Interviewer: The target is the putative protein export protein SecD from Mycobacterium: MSATAIARLTSAILLGALSCGCHTTQHPAAPTPSSATTSTTPSVAPAPRIAPLPVRPVEKSQPTSPDKCPAVDPVAPAPPANVLVTCDLARTTRYTLGPETTRLELTRVDAPKPLTSDFYQVILTMDPASATAWAAFTAAHPHAHIAFVRDDLVLEAPMIENQVTSGQIALTTQTAQAAAQLAQLAGRPA

The starting design is a 66-residue minibinder: DKEMYEKAKREVDKFLEKYPNDIEAIFEEAQKYNVLVLFGEMSEEEKAYYLGQKKMYRKLVEKLLQ

Structure prediction before any mutation:
């Protein structure tokens, strides 16, 4: 008896699939376990939803200067299926990016945290589905360079060295100002 | 950290002996130090050594672009 492959689509039917005999009296007297104060607090205003973060493969990168960066139109970003030629935030690297491979659903972007050597770390946290997909993606693409893009600008374009299974992405940049800009753009509300 | 800086500098100097003033080679090597850093997987010494090299290559690229 194989499971119905289609049942998931409109699985309303599973409610009526099993007949009768549902009167088995199982009386789990067992009440509540740790009924610690689960307060149904009126949920605090939900954290603002973060705009999904596009990811594009890096097909080419080259050093550049600001006057050689293409203009970007923040209100009309390039379509996901298009090649995108653009610069990073610092306008020191020009990228040729392939079509979007995915968009990450972020649940949090942390404030920048200082590291050694004048670098700052910005941690992006994904929802569970994105984390699972990202783990599979990074396992399948060792040494690939990928770009995190917002408003047609590259926030950072790291190389995948190892599979990422933590559900987090740690980006680094120099200066507190650049790190704050990166965190602000990565965490842009939807 | 002086020890990690000097160690990082020695590695950068080794690379430059092979590719002096080759902006494309230096840029490509610099890209290896722009990796997805795994959260919590590097010791503080490993981070300092790695970031030291990243900083030095970034400065070299900036200088050669002038």
């Amino acid at each position: 008896m194989s499971a119905t492959a289609i049942a998931r689509l409109t699985s309303a039917i599973l409610l009526g699939a099993l007949s009768c005999g549902c009167h088995t009296t199982q009386h789990p007297a067992a009440p509540t376990p740790s009924s610690a104060t689960t307060s149904t607090t009126p949920s605090v205003a939900p954290a603002p939803r973060i705009a999904p973060l596009p990811v594009r493969p890096v097909e080419k990168s080259q050093p550049t200067s600001p006057d050689k960066c293409p203009a970007v139109d923040p209100v009309a970003p390039a379509p996901p299926a298009n090649v995108l030629v653009t610069c990073d935030l610092a306008r020191t690297t020009r990228y040729t990016l392939g079509p979007e491979t995915t968009r990450l659903e972020l649940t949090r972007v942390d404030a920048p945290k200082p590291l050694t050597s004048d670098f700052y770390q910005v941690i992006l946290t994904m929802d569970p589905a994105s984390a699972t997909a990202w783990a599979a993606f990074t396992a399948a693409h060792p040494h690939a360079h990928i770009a995190f893009v917002r408003d047609d600008l590259v926030l950072e374009a790291p190389m995948i060295e190892n599979q990422v299974t933590s559900g987090q992405i740690a980006l680094t940049t120099q200066t507190a100002q650049a790190a704050a800009q990166l965190a602000q753009l990565a965490g842009r509300p939807a | 950290d002086k020890e990690m800086y000097e160690k990082a500098k020695r590695e950068v100097d080794k690379f430059l002996e092979k590719y002096p003033n080759d902006i494309e080679a230096i840029f490509e090597e610099a890209q290896k130090y722009n990796v997805l850093v795994l959260f919590g997987e590097m010791s503080e010494e490993e981070k300092a050594y790695y970031l030291g090299q990243k900083k030095m290559y970034r400065k070299l690229v900036e200088k050669l672009l002038q």

How does it sit?

Designer: Its Phe27, on helix 2, rests against the target's Ser61, Gln62, Pro63 and Thr93. In the following loop, Asn34 and Leu36 form backbone hydrogen bonds with the target's Met159. On helix 3, Lys54 and Lys55 make salt bridges to the target's Glu156 and Asp118. All structures and binding effects here are computed estimates that experiments would have to confirm.

Interviewer: What does Phe27→Arg + Leu51→Met + Arg58→Ile do to the binder?

Designer: It is expected to hurt. No reliable pose emerges. Phe27's packing surface becomes charged, while helix 3 gives up Leu51, which lay against the target's Leu115 and Phe119, and Arg58, which hydrogen-bonded to its Gln174. Any of these could be responsible.

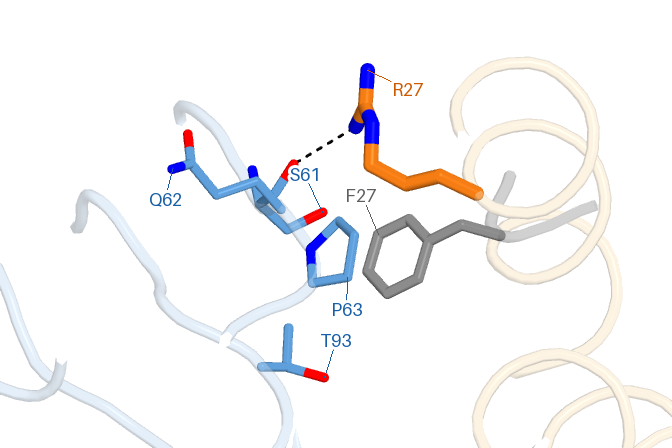
Phe27→Arg near the target's Ser61, Gln62, Pro63 and Thr93, with the old side chain gray, the new one orange and target residues blue. Throughout, dashed lines are the polar contacts of just the one model drawn; the text goes by what most predictions agree on, which may be fewer bonds.

Interviewer: And Phe27→Tyr alone?

Designer: That is also expected to hurt, and again the binder cannot be placed with confidence. Tyrosine adds only a hydroxyl, so I infer that the patch around the target's Pro63 has little tolerance for extra length or polarity.

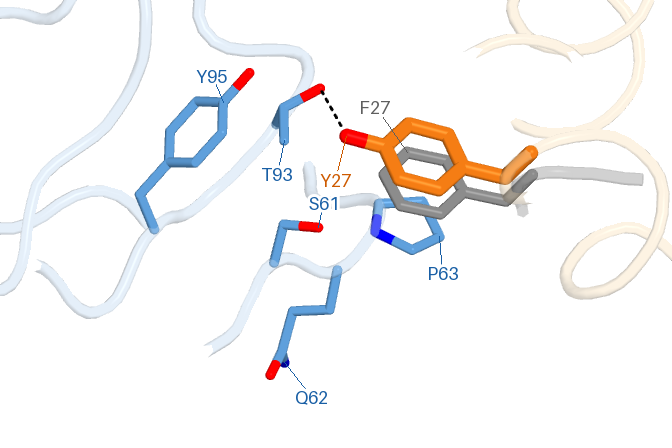
Phe27→Tyr beside the target's Ser61, Gln62, Pro63, Thr93 and Tyr95.

Interviewer: What about Leu65→Met, at the end of helix 3?

Designer: This is expected to help, and it becomes the running best. Leucine packed against the target's Pro63; methionine keeps that contact and reaches Thr64 too. A longer, flexible chain probably covers this edge better.

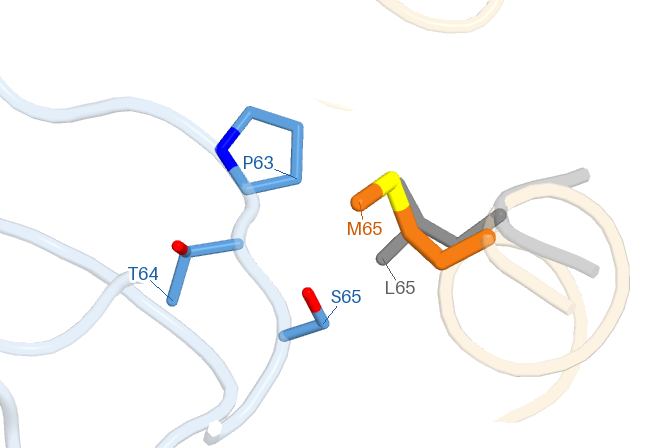
Leu65→Met with the target's Pro63, Thr64 and Ser65.

Interviewer: Ala48→Ile, also in helix 3?

Designer: Expected to hurt, so alanine stays. Neither side chain touches the target consistently. The binder's Phe39 loses its packing against the target's Leu115, but the contacts offer no clear explanation.

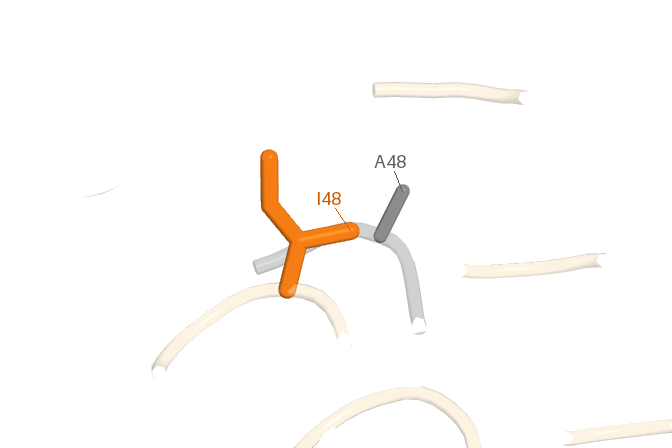
Ala48→Ile, with no target residue close enough to draw.

Interviewer: How does Tyr5→Asp + Ile23→Met + Leu36→Tyr fare?

Designer: Little change is expected, and the running best stands. On helix 2, Met23 packs against the target's Pro63, which isoleucine only grazed. However, Asp5 on helix 1 brings negative charge near the target's Asp118. As the pose shifts, Tyr36 keeps the target's Phe148, Pro158 and Ile160 but loses Trp134, Val164 and the Met159 backbone bond. Gains and losses may cancel.

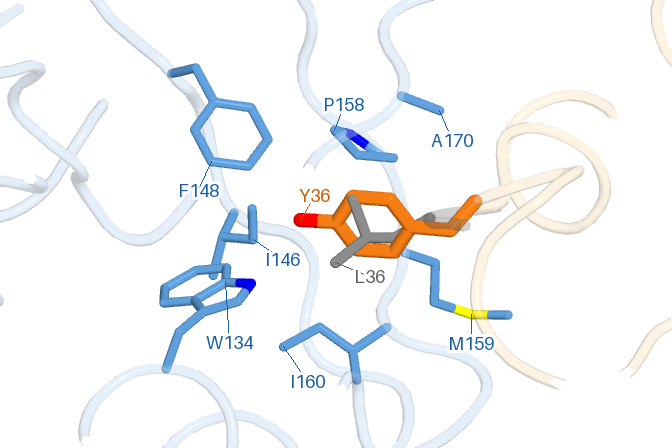
Leu36→Tyr among the target's Trp134, Phe148, Pro158, Met159 and Ile160.

Interviewer: What happens with Asn34→Trp in the loop?

Designer: It is expected to hurt binding. Asparagine hydrogen-bonded to the backbone of the target's Ala157, packed against Pro158 and paired with Met159. Tryptophan holds no lasting contact, suggesting that this spot suits a small polar side chain.

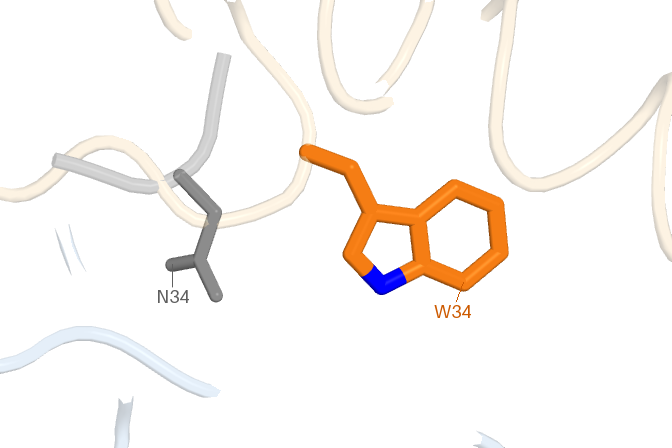
Asn34→Trp with the old binder laid onto the new pose and no target residue near enough to draw.

Interviewer: And Leu36→Trp + Val37→Tyr + Lys55→His?

Designer: Together they are expected to hurt, leaving no dependable pose. Tryptophan may be too bulky for Leu36's hydrophobic pocket, and tyrosine enlarges a loop residue that only brushed the target's Ala170. Histidine, mostly uncharged, is a poor replacement for lysine opposite the target's Asp118. The effects cannot be separated.

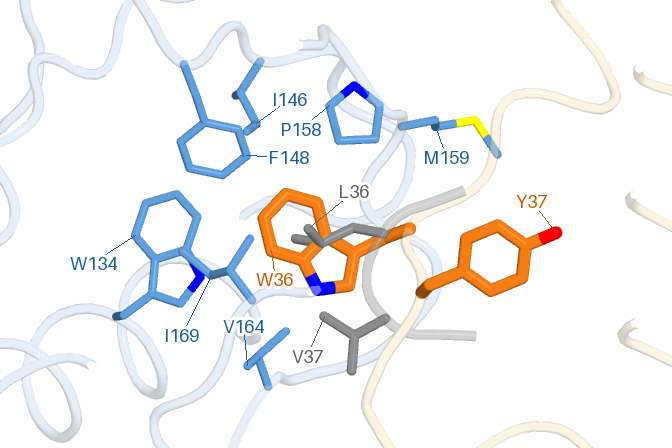
Leu36→Trp + Val37→Tyr near the target's Trp134, Phe148, Pro158, Met159 and Ile169.

Interviewer: What comes of Asp1→Glu + Asn34→Gln + Leu51→Ile?

Designer: This round is expected to hurt. The binder's first residue loses a faint contact with the target's Thr116. Gln34 keeps the Met159 pairing but only packs against the target's Ala157, without the hydrogen bond. Ile51 trades the target's Phe119 for Thr116. The pose shifts, and the binder's Phe39, Lys55 and Met65 all lose packing. Asparagine's exact length may matter, though this round does not isolate it.

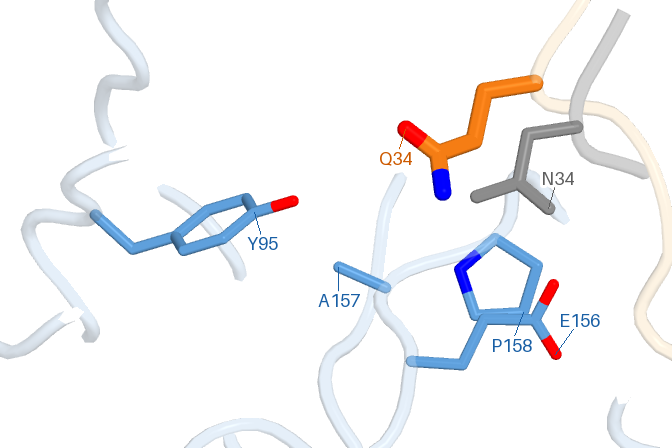
Asn34→Gln beside the target's Tyr95, Glu156, Ala157 and Pro158.

Interviewer: Arg58→Met, on helix 3?

Designer: Essentially no change is expected, so arginine stays. In the running best it only skims the target's Phe119 and Gln174, and methionine finds no steady partner. The binder's Lys54 salt bridge and Phe39's contact with the target's Leu115 both disappear without evident cost.

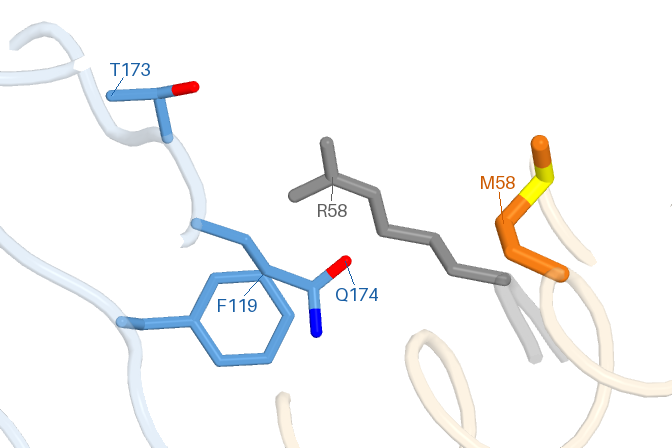
Arg58→Met near the target's Phe119, Thr173 and Gln174.

Interviewer: And Arg58→Phe?

Designer: Again the prediction is about level, and the substitution is not kept. The ring makes no persistent contact either. In this pose, position 58 seems to contribute little, whether charged, aliphatic or aromatic.

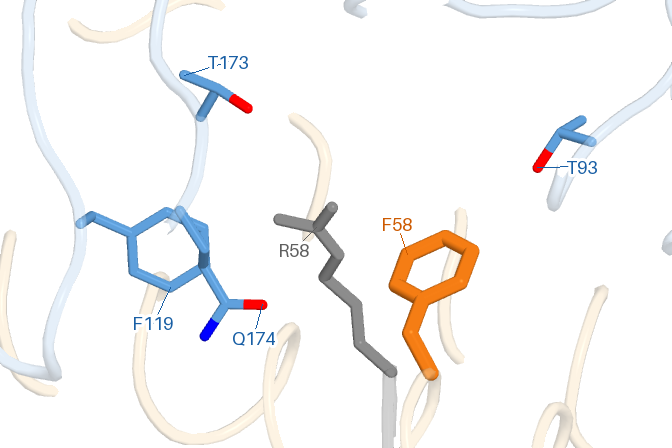
Arg58→Phe near the target's Thr93, Phe119, Thr173 and Gln174.

Interviewer: What about Val37→Met + Glu46→Lys?

Designer: The pair is expected to help and joins the running best. Glu46 on helix 3 had no stable partner, whereas lysine forms a salt bridge with the target's Glu161. Met37 lightly touches the target's Thr172 as well as Ala170. The pose shifts, moving the binder's Phe39 from the target's Leu115 to Ile123. The charge pairing is a plausible contributor, but so is the repacking.

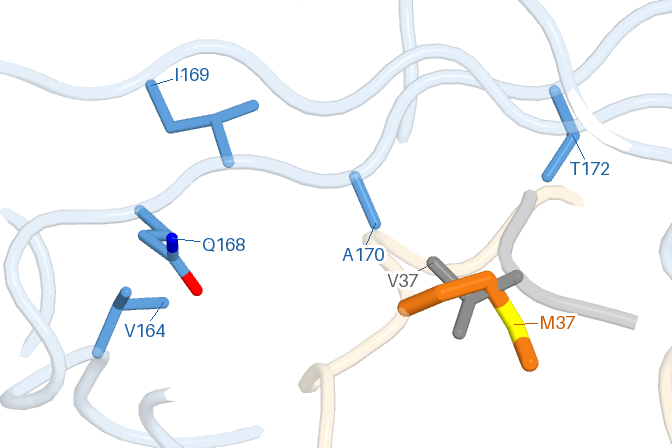
Val37→Met alongside the target's Val164, Gln168, Ile169, Ala170 and Thr172.

Interviewer: Gly52→Ser, within helix 3?

Designer: It is expected to help, and is carried forward. Neither residue holds a contact with the target, so the interface does not explain it. Replacing flexible glycine might steady the helix.

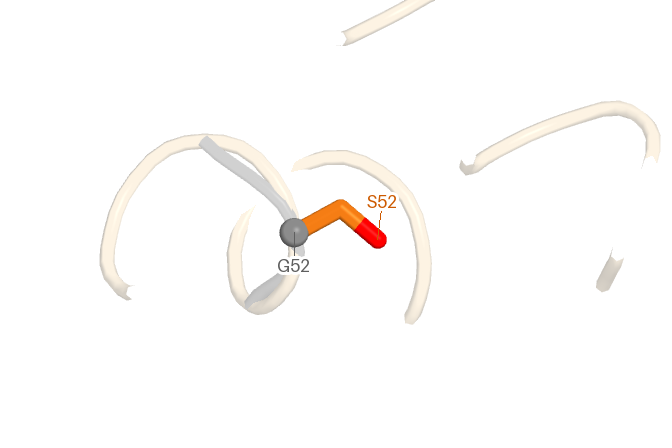
Gly52→Ser, with no target residue within drawing range.

Interviewer: What does Ala48→Ile do on this background?

Designer: This time the expected effect is neutral, and alanine remains. Isoleucine still makes no steady contact, although the binder's Val61 now packs against the target's Pro63. Since the same substitution was unfavorable earlier, its effect appears to depend on the rest of the design.

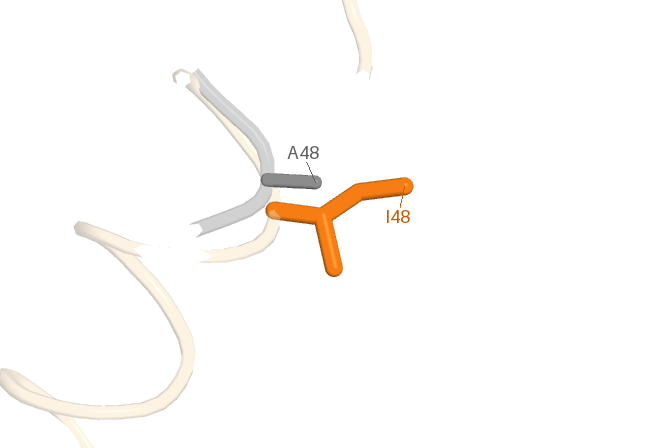
Ala48→Ile, with no target residue near enough to show.

Interviewer: And Glu29→Met + Gly40→Glu + Ala48→Ile?

Designer: That combination is expected to help and gives a new running best. Ile48 now packs against the target's Thr116, while positions 29 on helix 2 and 40 in the loop make no steady contact before or after. The binder's Arg58 gains hydrogen bonds to the target's Thr92 and Thr93, though its Ile23, Leu51 and Lys54 lose some packing. No single substitution can take the credit.

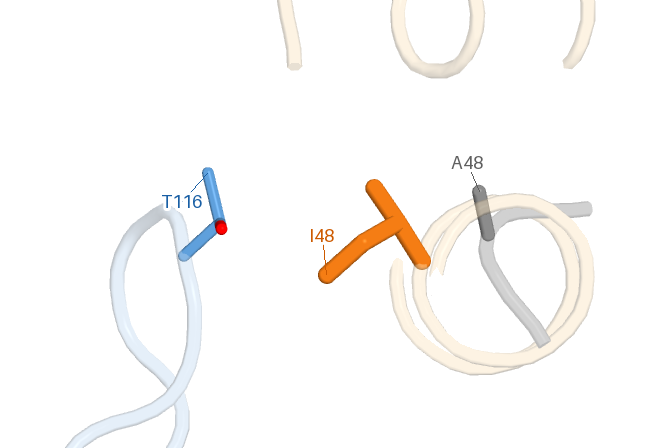
Ala48→Ile next to the target's Thr116.

Interviewer: How about Leu38→Thr + Arg58→Met + Glu62→Leu?

Designer: These are expected to help, and all are kept. On helix 3, Met58 replaces arginine's hydrogen bonds with packing on the target's Thr92, and Leu62 settles against that threonine, which glutamate hardly reached. Threonine's methyl group may suit such nonpolar neighbors. In the loop, Thr38 retains the target's Val164 but lets go of Asn162. The binder's Leu36 and Phe39 gain the target's Ile169, and Glu40 gains Val164, while Leu36 loses Ile160 and Val164, and Glu41 loses its hydrogen bond to Thr165. Either region could drive the gain.

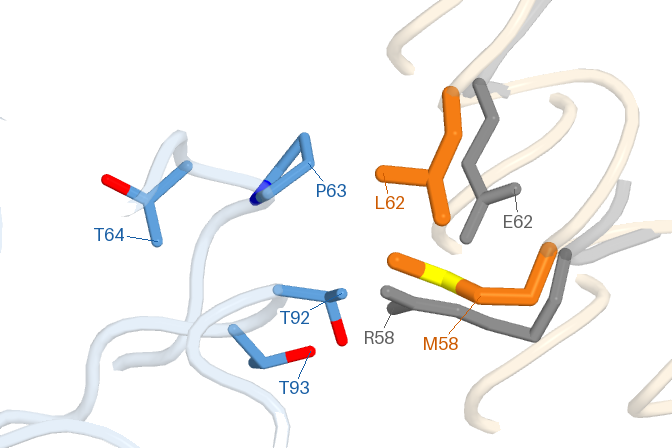
Arg58→Met + Glu62→Leu by the target's Pro63, Thr64, Thr92 and Thr93.

Interviewer: Which design is best overall?

Designer: That last one, which has a confidently modelled interface and is predicted to be far better than the start: DKEMYEKAKREVDKFLEKYPNDIEAIFEMAQKYNVLMTFEEMSEEKKIYYLSQKKMYMKLVLKLMQ

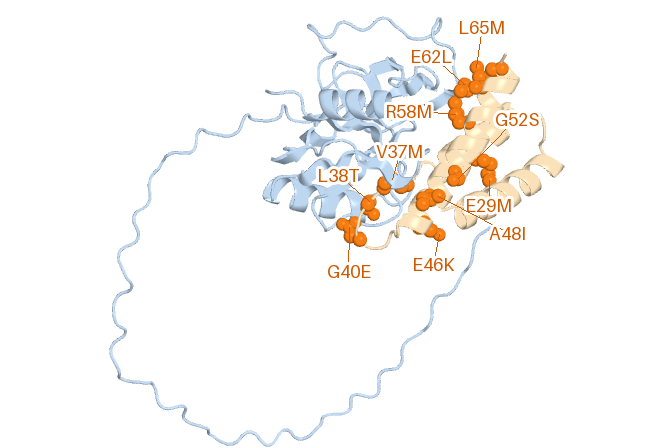
The final complex, with the target pale blue, the binder pale orange and side chains that differ from the start as orange spheres.

Interviewer: So what does this target want from a binder?

Designer: The predictions favor a loop that pairs with the target's backbone, through Asn34 and Leu36 at Met159, and Met37 at Ala170. They favor a short polar side chain at 34, leucine at 36 against the target's Phe148, Pro158 and Ile169, and Phe39 against its Ile123 and Ile169. The binder's Glu40 ends up hydrogen-bonding to the target's Thr165 and Ser166.

On the helices, they favor nonpolar packing: Phe27 and Met65 around the target's Pro63, Met58 and Leu62 on Thr92, Ile48 on Thr116, and Leu51 on Phe119. Lysines at 54 and 55 complement the target's Glu156 and Asp118. Its Glu161 pairs with the binder's Lys46 when that substitution arrives, but with Tyr50 in the final model.

They argue against tyrosine at 27 and tryptophan at 34. Less certainly, because these came with other substitutions, they discourage arginine at 27, glutamine at 34 and large aromatics at 36 and 37.